# Design review: a nanobody against Pinibacter gamma-glutamylcyclotransferase

The target is a gamma-glutamylcyclotransferase from Pinibacter, possibly a single domain of the protein.

Target sequence: MSTCLFVYGTLRKPFPAHSMIEEYFSFVCNAQIRGVLYDEGNFPAAVPTDAQLFIQGELYKLKNDDLFVDAFAKLDKYEETQSELFVRETTTVFADNNSIKAWIYWYGKSVENLDVIESGDVVEYYNNQKNKVK

Starting nanobody: QVQLVESGGGLVQPGGSLRLSCAASGFTISDNGMSWVRQAPGEGFEWVSSIFKGGTKYDGDSAKGRFTTSRDDAKNTLYLQMSNLQPEDTGVYYCATLLETETGTFKISWGQGTQVTVSS

A model of the two together, with the target as the first chain:
């Protein structure tokens, strides 16, 4: 069971929700995953892909393995996994020339009518948005 | 009721300094991540800096070396000390935080903003 988490969206710095990450996890490095990032309107939505398309993010590790249950209970609530708005799974995370398995929250709903965030980088994208993050 | 009230904005010449305040009520700022976000005229929002629950800070590229974020837990107030201000720093400055609603969902609360104008 992995003790690492990859965050790409509103759980990243600089967003206020990052405090939930800081409370339970220590920063490891900047990293990427294979996926496509969409603009849901209220939040970013990532889905996996087999294509050579990448999402930029941050890799974290639990400060203590005993925190696993508490940390993921809080994050699962934030990501609304009960309704399958997001689904928590492991994925391969790429950092420098290495890879590691880490937890991620994939968007669990259709992306059919959503705009692609072509850069794969939420922080870059929202620094250019005219609407406030919700 | 939750409230965020920014103050301390104004007109300043290039190279000048300002200290922004964000007075919070209805929640405890030391229990939450707090951010400064700005919007220049006709532009999108830029996340300037943050201070997180554990005290770790984030400074965006525009803030590094010039702006300092701090909080006073006793006054429940967030601060942004800005120095060496340039015309590009002109905009409305907001404080923002994430709060849990009564139904268990999460929503970002924003203040009304304070205007900073840097004019040569």
């Amino acid at each position: 069971m992995s003790t690492c988490l990859f965050v790409y969206g509103t759980l990243r710095k600089p967003f206020p929700a990052h405090s939930m990450i800081e409370e339970y996890f220590s920063f490891v490095c900047n990293a990427q995953i294979r996926g496509v990032l969409y603009d849901e309107g209220n939040f970013p939505a990532a889905v996996p892909t087999d294509a050579q398309l990448f999402i930029q993010g941050e890799l974290y590790k639990l400060k203590n393995d005993d925190l696993f249950v508490d940390a993921f209970a809080k994050l699962d609530k934030y990501e609304e996994t009960q309704s399958e708005l997001f689904v928590r799974e492991t994925t391969t995370v790429f950092a420098d020339n290495n890879s590691i398995k880490a937890w991620i929250y994939w968007y669990g709903k259709s992306v059919e009518n959503l705009d692609v965030i072509e850069s794969g980088d939420v922080v870059e994208y929202y620094n250019n948005q005219k609407n406030k993050v919700k | 009721q939750v409230q965020l009230v920014e103050s301390g904005g104004g007109l300043v010449q290039p190279g000048g300094s300002l200290r922004l305040s964000c007075a919070a009520s209805g929640f405890t700022i030391s229990d939450n991540g707090m951010s400064w976000v700005r919007q220049a005229p006709g532009e999108g929002f830029e996340w300037v800096s943050s201070i997180f629950k554990g005290g770790t800070k984030y400074d965006g590229d525009s803030a590094k070396g010039r702006f300092t974020t701090s909080r006073d837990d006793a006054k429940n107030t967030l601060y942004l000390q800005m120095s060496n201000l340039q015309p590009e720093d002109t905009g409305v400055y907001y404080c923002a935080t994430l709060l849990e609603t009564e139904t268990g969902t999460f929503k970002i609360s924003w203040g009304q903003g304070t205007q900073v104008t840097v004019s040569s």

The site comprises the target's stretch from Lys13 to Glu23, helical residues Lys77 and Tyr78, and the tail from Asn127 to Lys134. Numbering is sequential along each chain, not an antibody scheme. All structures and binding effects are model predictions, and experiments might disagree.

Every replacement is in the nanobody and is made on the baseline, the best design at that point.

## Round 1: S35T/F52L

Ser35 in CDR1 hydrogen-bonds to the backbone of target Pro14, while Phe52 in CDR2 rests against target Lys13, Pro14, His18 and Ser19. Modelling places S35T/F52L far below the baseline. No reliable pose emerges. Crowding at 35 or loss of the ring at 52 could be responsible.

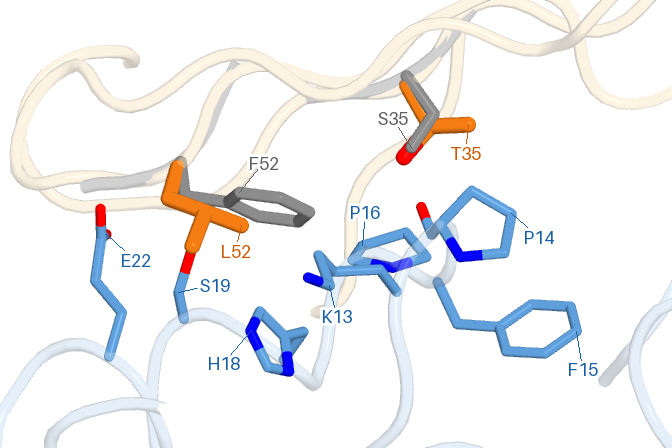
S35T/F52L overlaid on the baseline pose near target Lys13, Pro14, His18 and Ser19, with old side chains gray, new ones orange and target residues blue. Only one of the repeated predictions is pictured each time, with dashes for its possible hydrogen bonds; the discussion ignores those that don't recur across predictions.

## Round 2: S35Y

S35Y exchanges the small hydroxyl side chain bonded to target Pro14 for a phenol. The predicted consequence is much weaker binding. The complex cannot be placed with confidence, probably because a ring does not fit so near the target backbone.

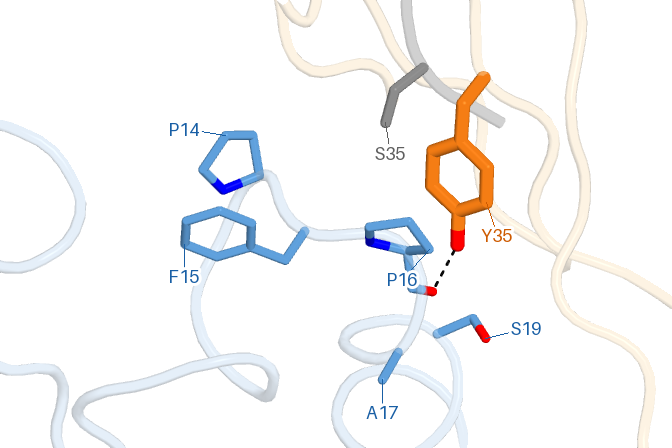
S35Y with target Pro14, Phe15 and Pro16.

## Round 3: S35I/E100Q

Ser35 bonds to target Pro14, and Glu100 in CDR3 forms a salt bridge with target Lys77. For S35I/E100Q, the model expects binding to fall sharply. The pose is uncertain. Isoleucine lacks the hydroxyl and glutamine the charge, so either may contribute.

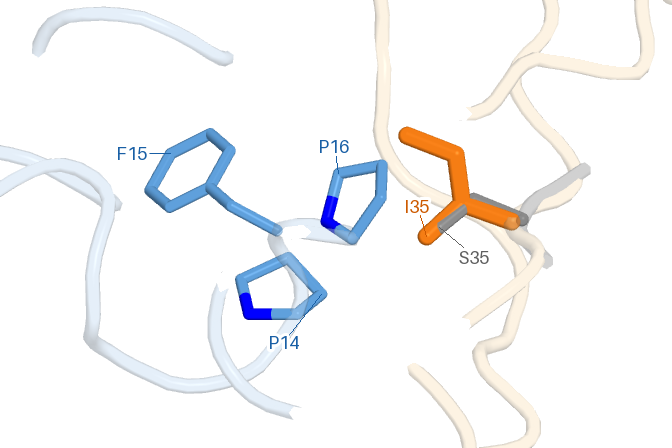
S35I overlaid on the baseline pose beside target Pro14, Phe15 and Pro16.

## Round 4: F52S

F52S puts a small polar residue where the ring meets target Lys13, Pro14, His18 and Ser19. Predicted association is strongly disfavored relative to the baseline. No dependable pose is found, and serine presumably leaves too much of this surface uncovered.

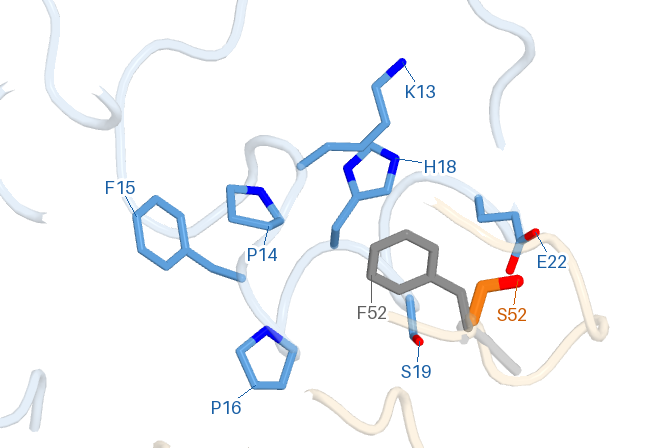
F52S overlaid on the baseline pose near target Lys13, Pro14, His18 and Ser19.

## Round 5: F52L/T56R

Alongside the Phe52 ring, CDR2 residue Thr56 hydrogen-bonds to target Glu22 through both backbone and side chain. With F52L/T56R, modelled binding goes down steeply. The docking is unresolved. Arginine might complement Glu22 but be repelled by target Lys13, and its effect cannot be separated from losing the ring.

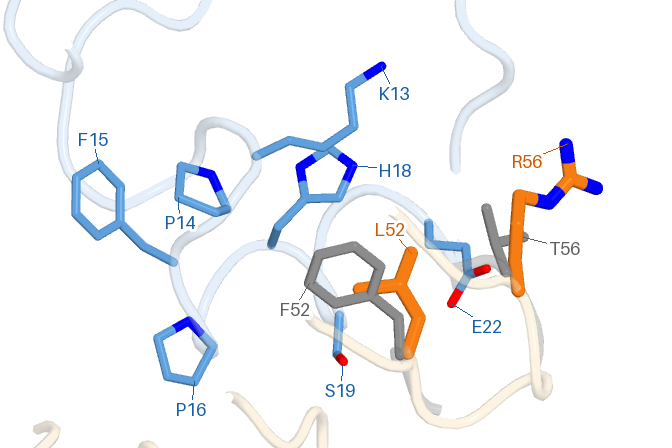
F52L/T56R overlaid on the baseline pose near target Lys13, Pro14 and Glu22.

## Round 6: F52Y

F52Y adds a hydroxyl to the ring lying against target Lys13, Pro14, His18 and Ser19. Afterward, predicted affinity is higher, and this becomes the baseline.

Tyr52 hydrogen-bonds to the backbones of target Pro14 and Phe15 and contacts Lys13, Pro16, His18, Ser19 and Glu22. Elsewhere, binder Ile108 gains target Pro16, while binder Tyr94 loses target Lys132. Tyrosine probably succeeds by keeping the aromatic surface while satisfying polar backbone groups.

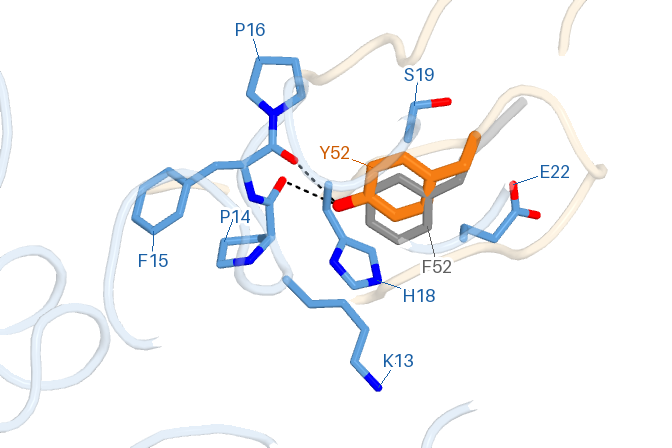
F52Y with target Lys13, Pro14, Phe15, Pro16 and His18.

## Round 7: L98A

Leu98 in CDR3 sits against target Pro16, Ala17 and Tyr78. The model ranks L98A far beneath the baseline. Alanine reaches only Ala17, and a new contact between binder Thr105 and target Glu80 does not compensate. The shortened side chain likely leaves a gap.

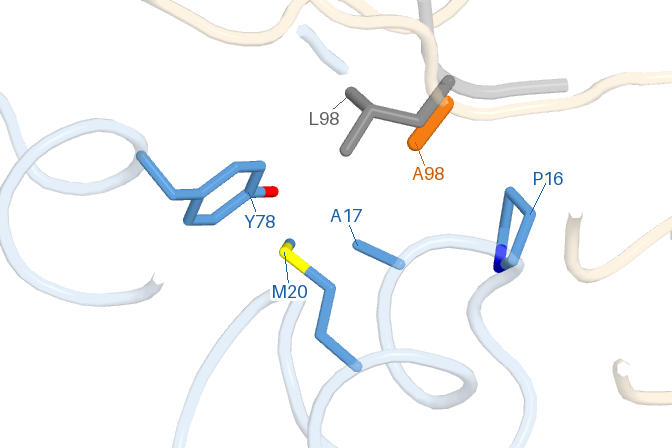
L98A with target Pro16, Ala17 and Tyr78.

## Round 8: T56D/L98R

Thr56 touches and hydrogen-bonds to target Glu22, while Leu98 meets target Pro16, Ala17 and Tyr78. The computed consequence of T56D/L98R is strengthened binding, and both replacements are carried forward.

Asp56 forms a salt bridge with target Lys13 and keeps the backbone bond to Glu22, despite their like charges. Arg98 gives up Pro16 but retains Ala17 and Tyr78, adding a hydrogen bond to the latter. The backbones of binder Lys53 and Gly55 also bond to Glu22, and Tyr94 regains Lys132, though a few packing contacts disappear, including Ile108 with Pro16. The added polar pairings plausibly explain the gain, but neither replacement can be credited alone.

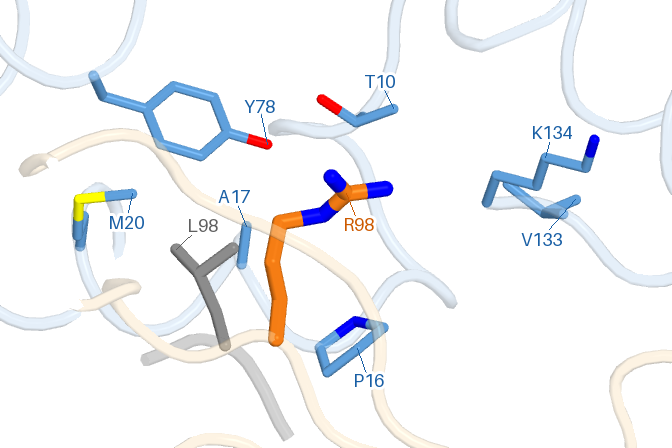
L98R with target Pro16, Ala17, Tyr78 and Lys134.

## Round 9: G33Q

Gly33 in CDR1 makes a backbone hydrogen bond to target Ser19. For G33Q, binding is expected to drop heavily. The model settles on no pose, suggesting that this close approach leaves little room for a side chain.

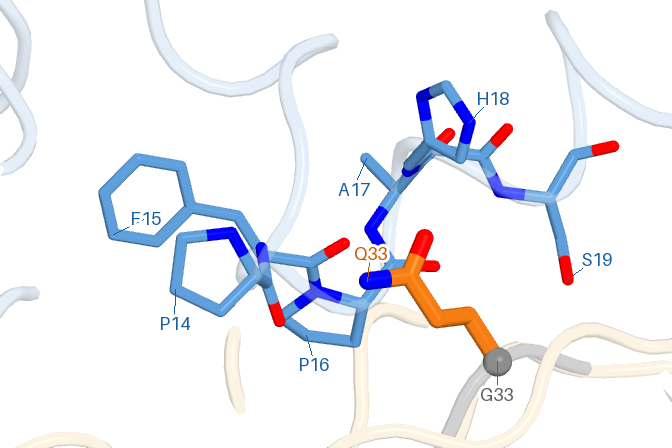
G33Q overlaid on the baseline pose near target Pro16, Ala17 and Ser19.

## Round 10: E100D

E100D shortens the acid that pairs with target Lys77. Modelled association is heavily disfavored against the baseline. No trustworthy pose remains. Since the charge is unchanged, reach or CDR3 conformation may be what matters.

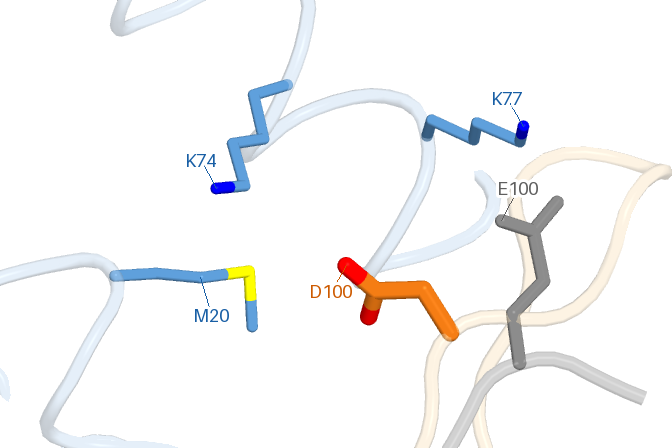
E100D overlaid on the baseline pose near target Lys74 and Lys77.

## Round 11: I108M

In the baseline, CDR3 residue Ile108 contacts only target Lys134. With I108M, predicted binding goes up, making this the new baseline. Met108 touches target Pro16, Val133 and Lys134. Its longer, unbranched chain probably bridges the nonpolar surfaces of the proline and the tail more easily.

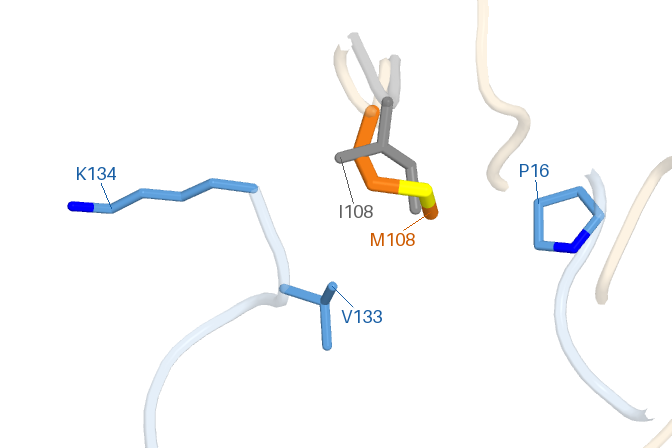
I108M with target Pro16, Val133 and Lys134.

## Round 12: S35G/K53Y

Ser35 bonds to target Pro14. Lys53 in CDR2 forms a salt bridge with target Glu23 and backbone bonds to Ser19 and Glu22. After S35G/K53Y, computed affinity is lower.

Gly35 makes no stable contact. Tyr53 keeps the backbone bonds and leans on Ser19 and Glu23, without the salt bridge. In the framework, Gly42 loses its bond to target Lys130 and Trp110 its packing against target Val133. Either replacement could account for the decline, as each removes a polar interaction.

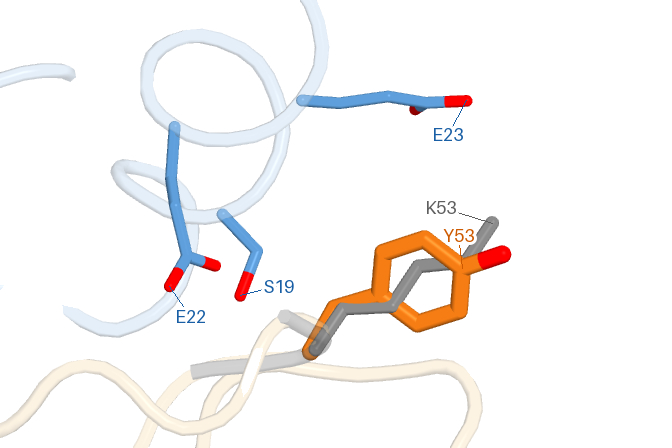
K53Y with target Ser19, Glu22 and Glu23.

## Round 13: R98A

Arg98 lies against target Ala17 and Tyr78, hydrogen-bonding to Tyr78 and, in this baseline, the Lys134 backbone. Modelling puts R98A far below the baseline. Only the Ala17 contact survives. Binder Phe106 picks up target Met20, while Gly55 loses its bond to target Glu22. As in round 7, the position appears to need enough length to reach Tyr78.

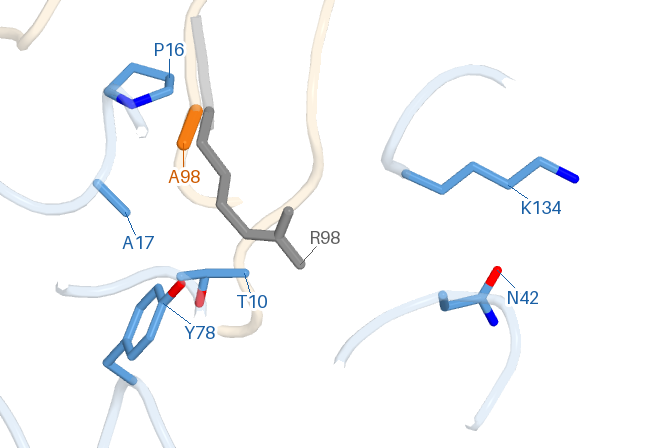
R98A with target Ala17, Tyr78 and Lys134.

## Round 14: T97L

Thr97 in CDR3 only grazes target Pro16. The predicted consequence of T97L is greatly weakened binding. The pose becomes unreliable, which so slight a contact does not explain. Leucine may disturb the base of the loop.

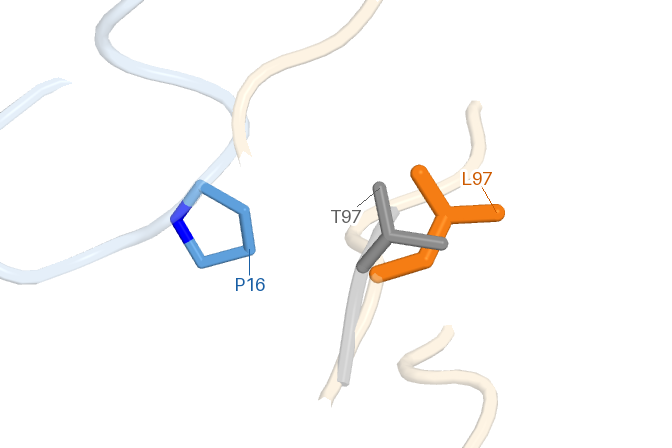
T97L overlaid on the baseline pose beside target Pro16.

## Round 15: S35R

S35R replaces the serine bonded to target Pro14 with a long, charged residue. The model expects binding to fall a long way. It finds no convincing pose. Arginine can donate hydrogen bonds but, like tyrosine, is probably too large here.

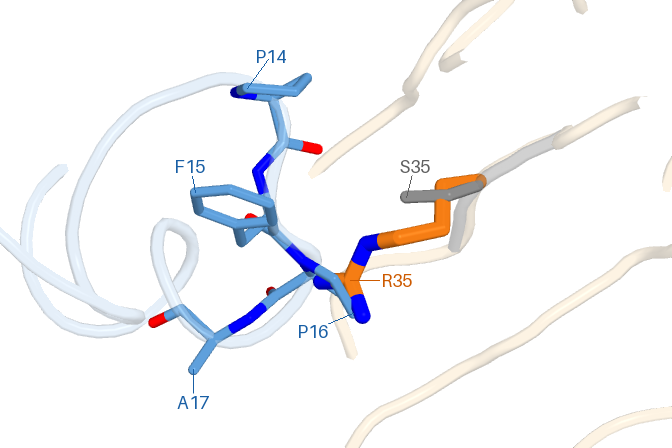
S35R overlaid on the baseline pose near target Pro14, Phe15 and Pro16.

## Round 16: N32H/R98A

Asn32 in CDR1 brushes target Ser19, while Arg98 engages target Ala17, Tyr78 and Lys134. For N32H/R98A, predicted association is far less favorable than the baseline's. His32 remains marginal, Ala98 keeps only Ala17, and binder Gly42 loses its bond to target Lys130. R98A alone causes a large drop, making it the likely cause.

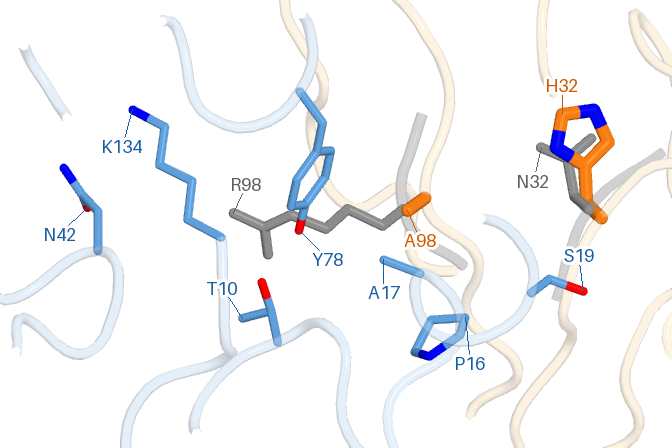
N32H/R98A with target Ala17, Ser19, Tyr78 and Lys134.

## Round 17: N32Y

N32Y places a ring where asparagine skims target Ser19. Modelled binding stays about level, and the baseline is retained. Tyr32 has little contact with Ser19 either, suggesting a peripheral position.

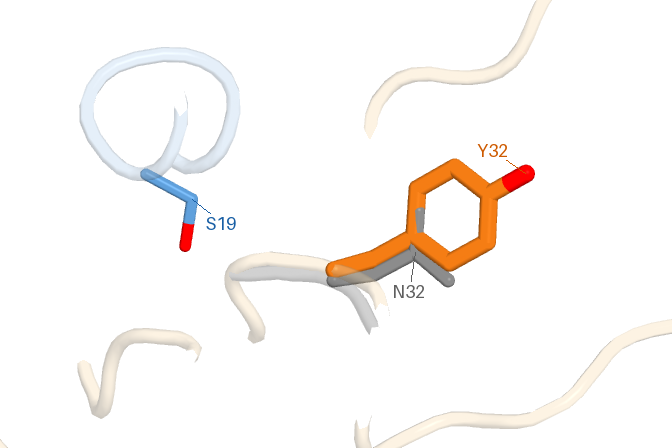
N32Y with target Ser19.

## The resulting design

The best design carries F52Y/T56D/L98R/I108M. It is predicted to bind far better than the starting nanobody, with a confidently modelled interface.

Final sequence: QVQLVESGGGLVQPGGSLRLSCAASGFTISDNGMSWVRQAPGEGFEWVSSIYKGGDKYDGDSAKGRFTTSRDDAKNTLYLQMSNLQPEDTGVYYCATRLETETGTFKMSWGQGTQVTVSS

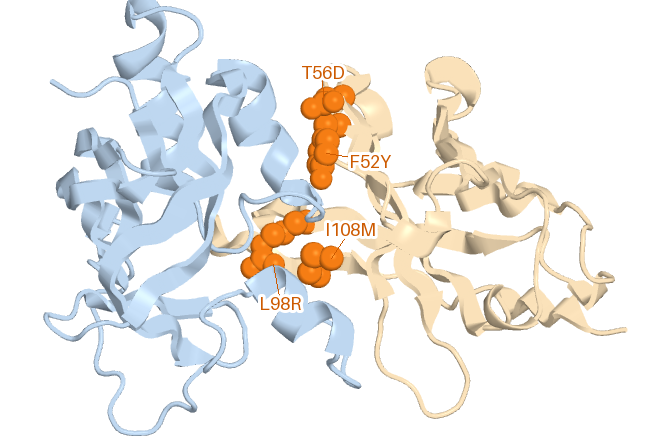
The final complex, with the target pale blue, the binder pale orange and side chains that differ from the start as orange spheres.

## What this target wants

Against the target's stretch from Pro14 to Ser19, the predictions favor small residues beside an aromatic one: binder Gly33, Ser35 with its hydroxyl, and Tyr52 bonding to the backbone. Nearby, the favored design pairs binder Lys53 with target Glu23 and Asp56 with target Lys13, while the CDR2 backbone holds Glu22.

In CDR3, the predictions favor reach: a long residue at 98 for target Tyr78, glutamate at 100 for Lys77, and methionine at 108 between Pro16 and the tail. Framework residues Phe45, Trp47 and Trp110 also cover the tail, though no round replaces them.

Position 32 tolerates tyrosine without predicted benefit. The models argue against bulk at 33, 35 or 97, removing the ring at 52, and shortening the side chains at 98 or 100.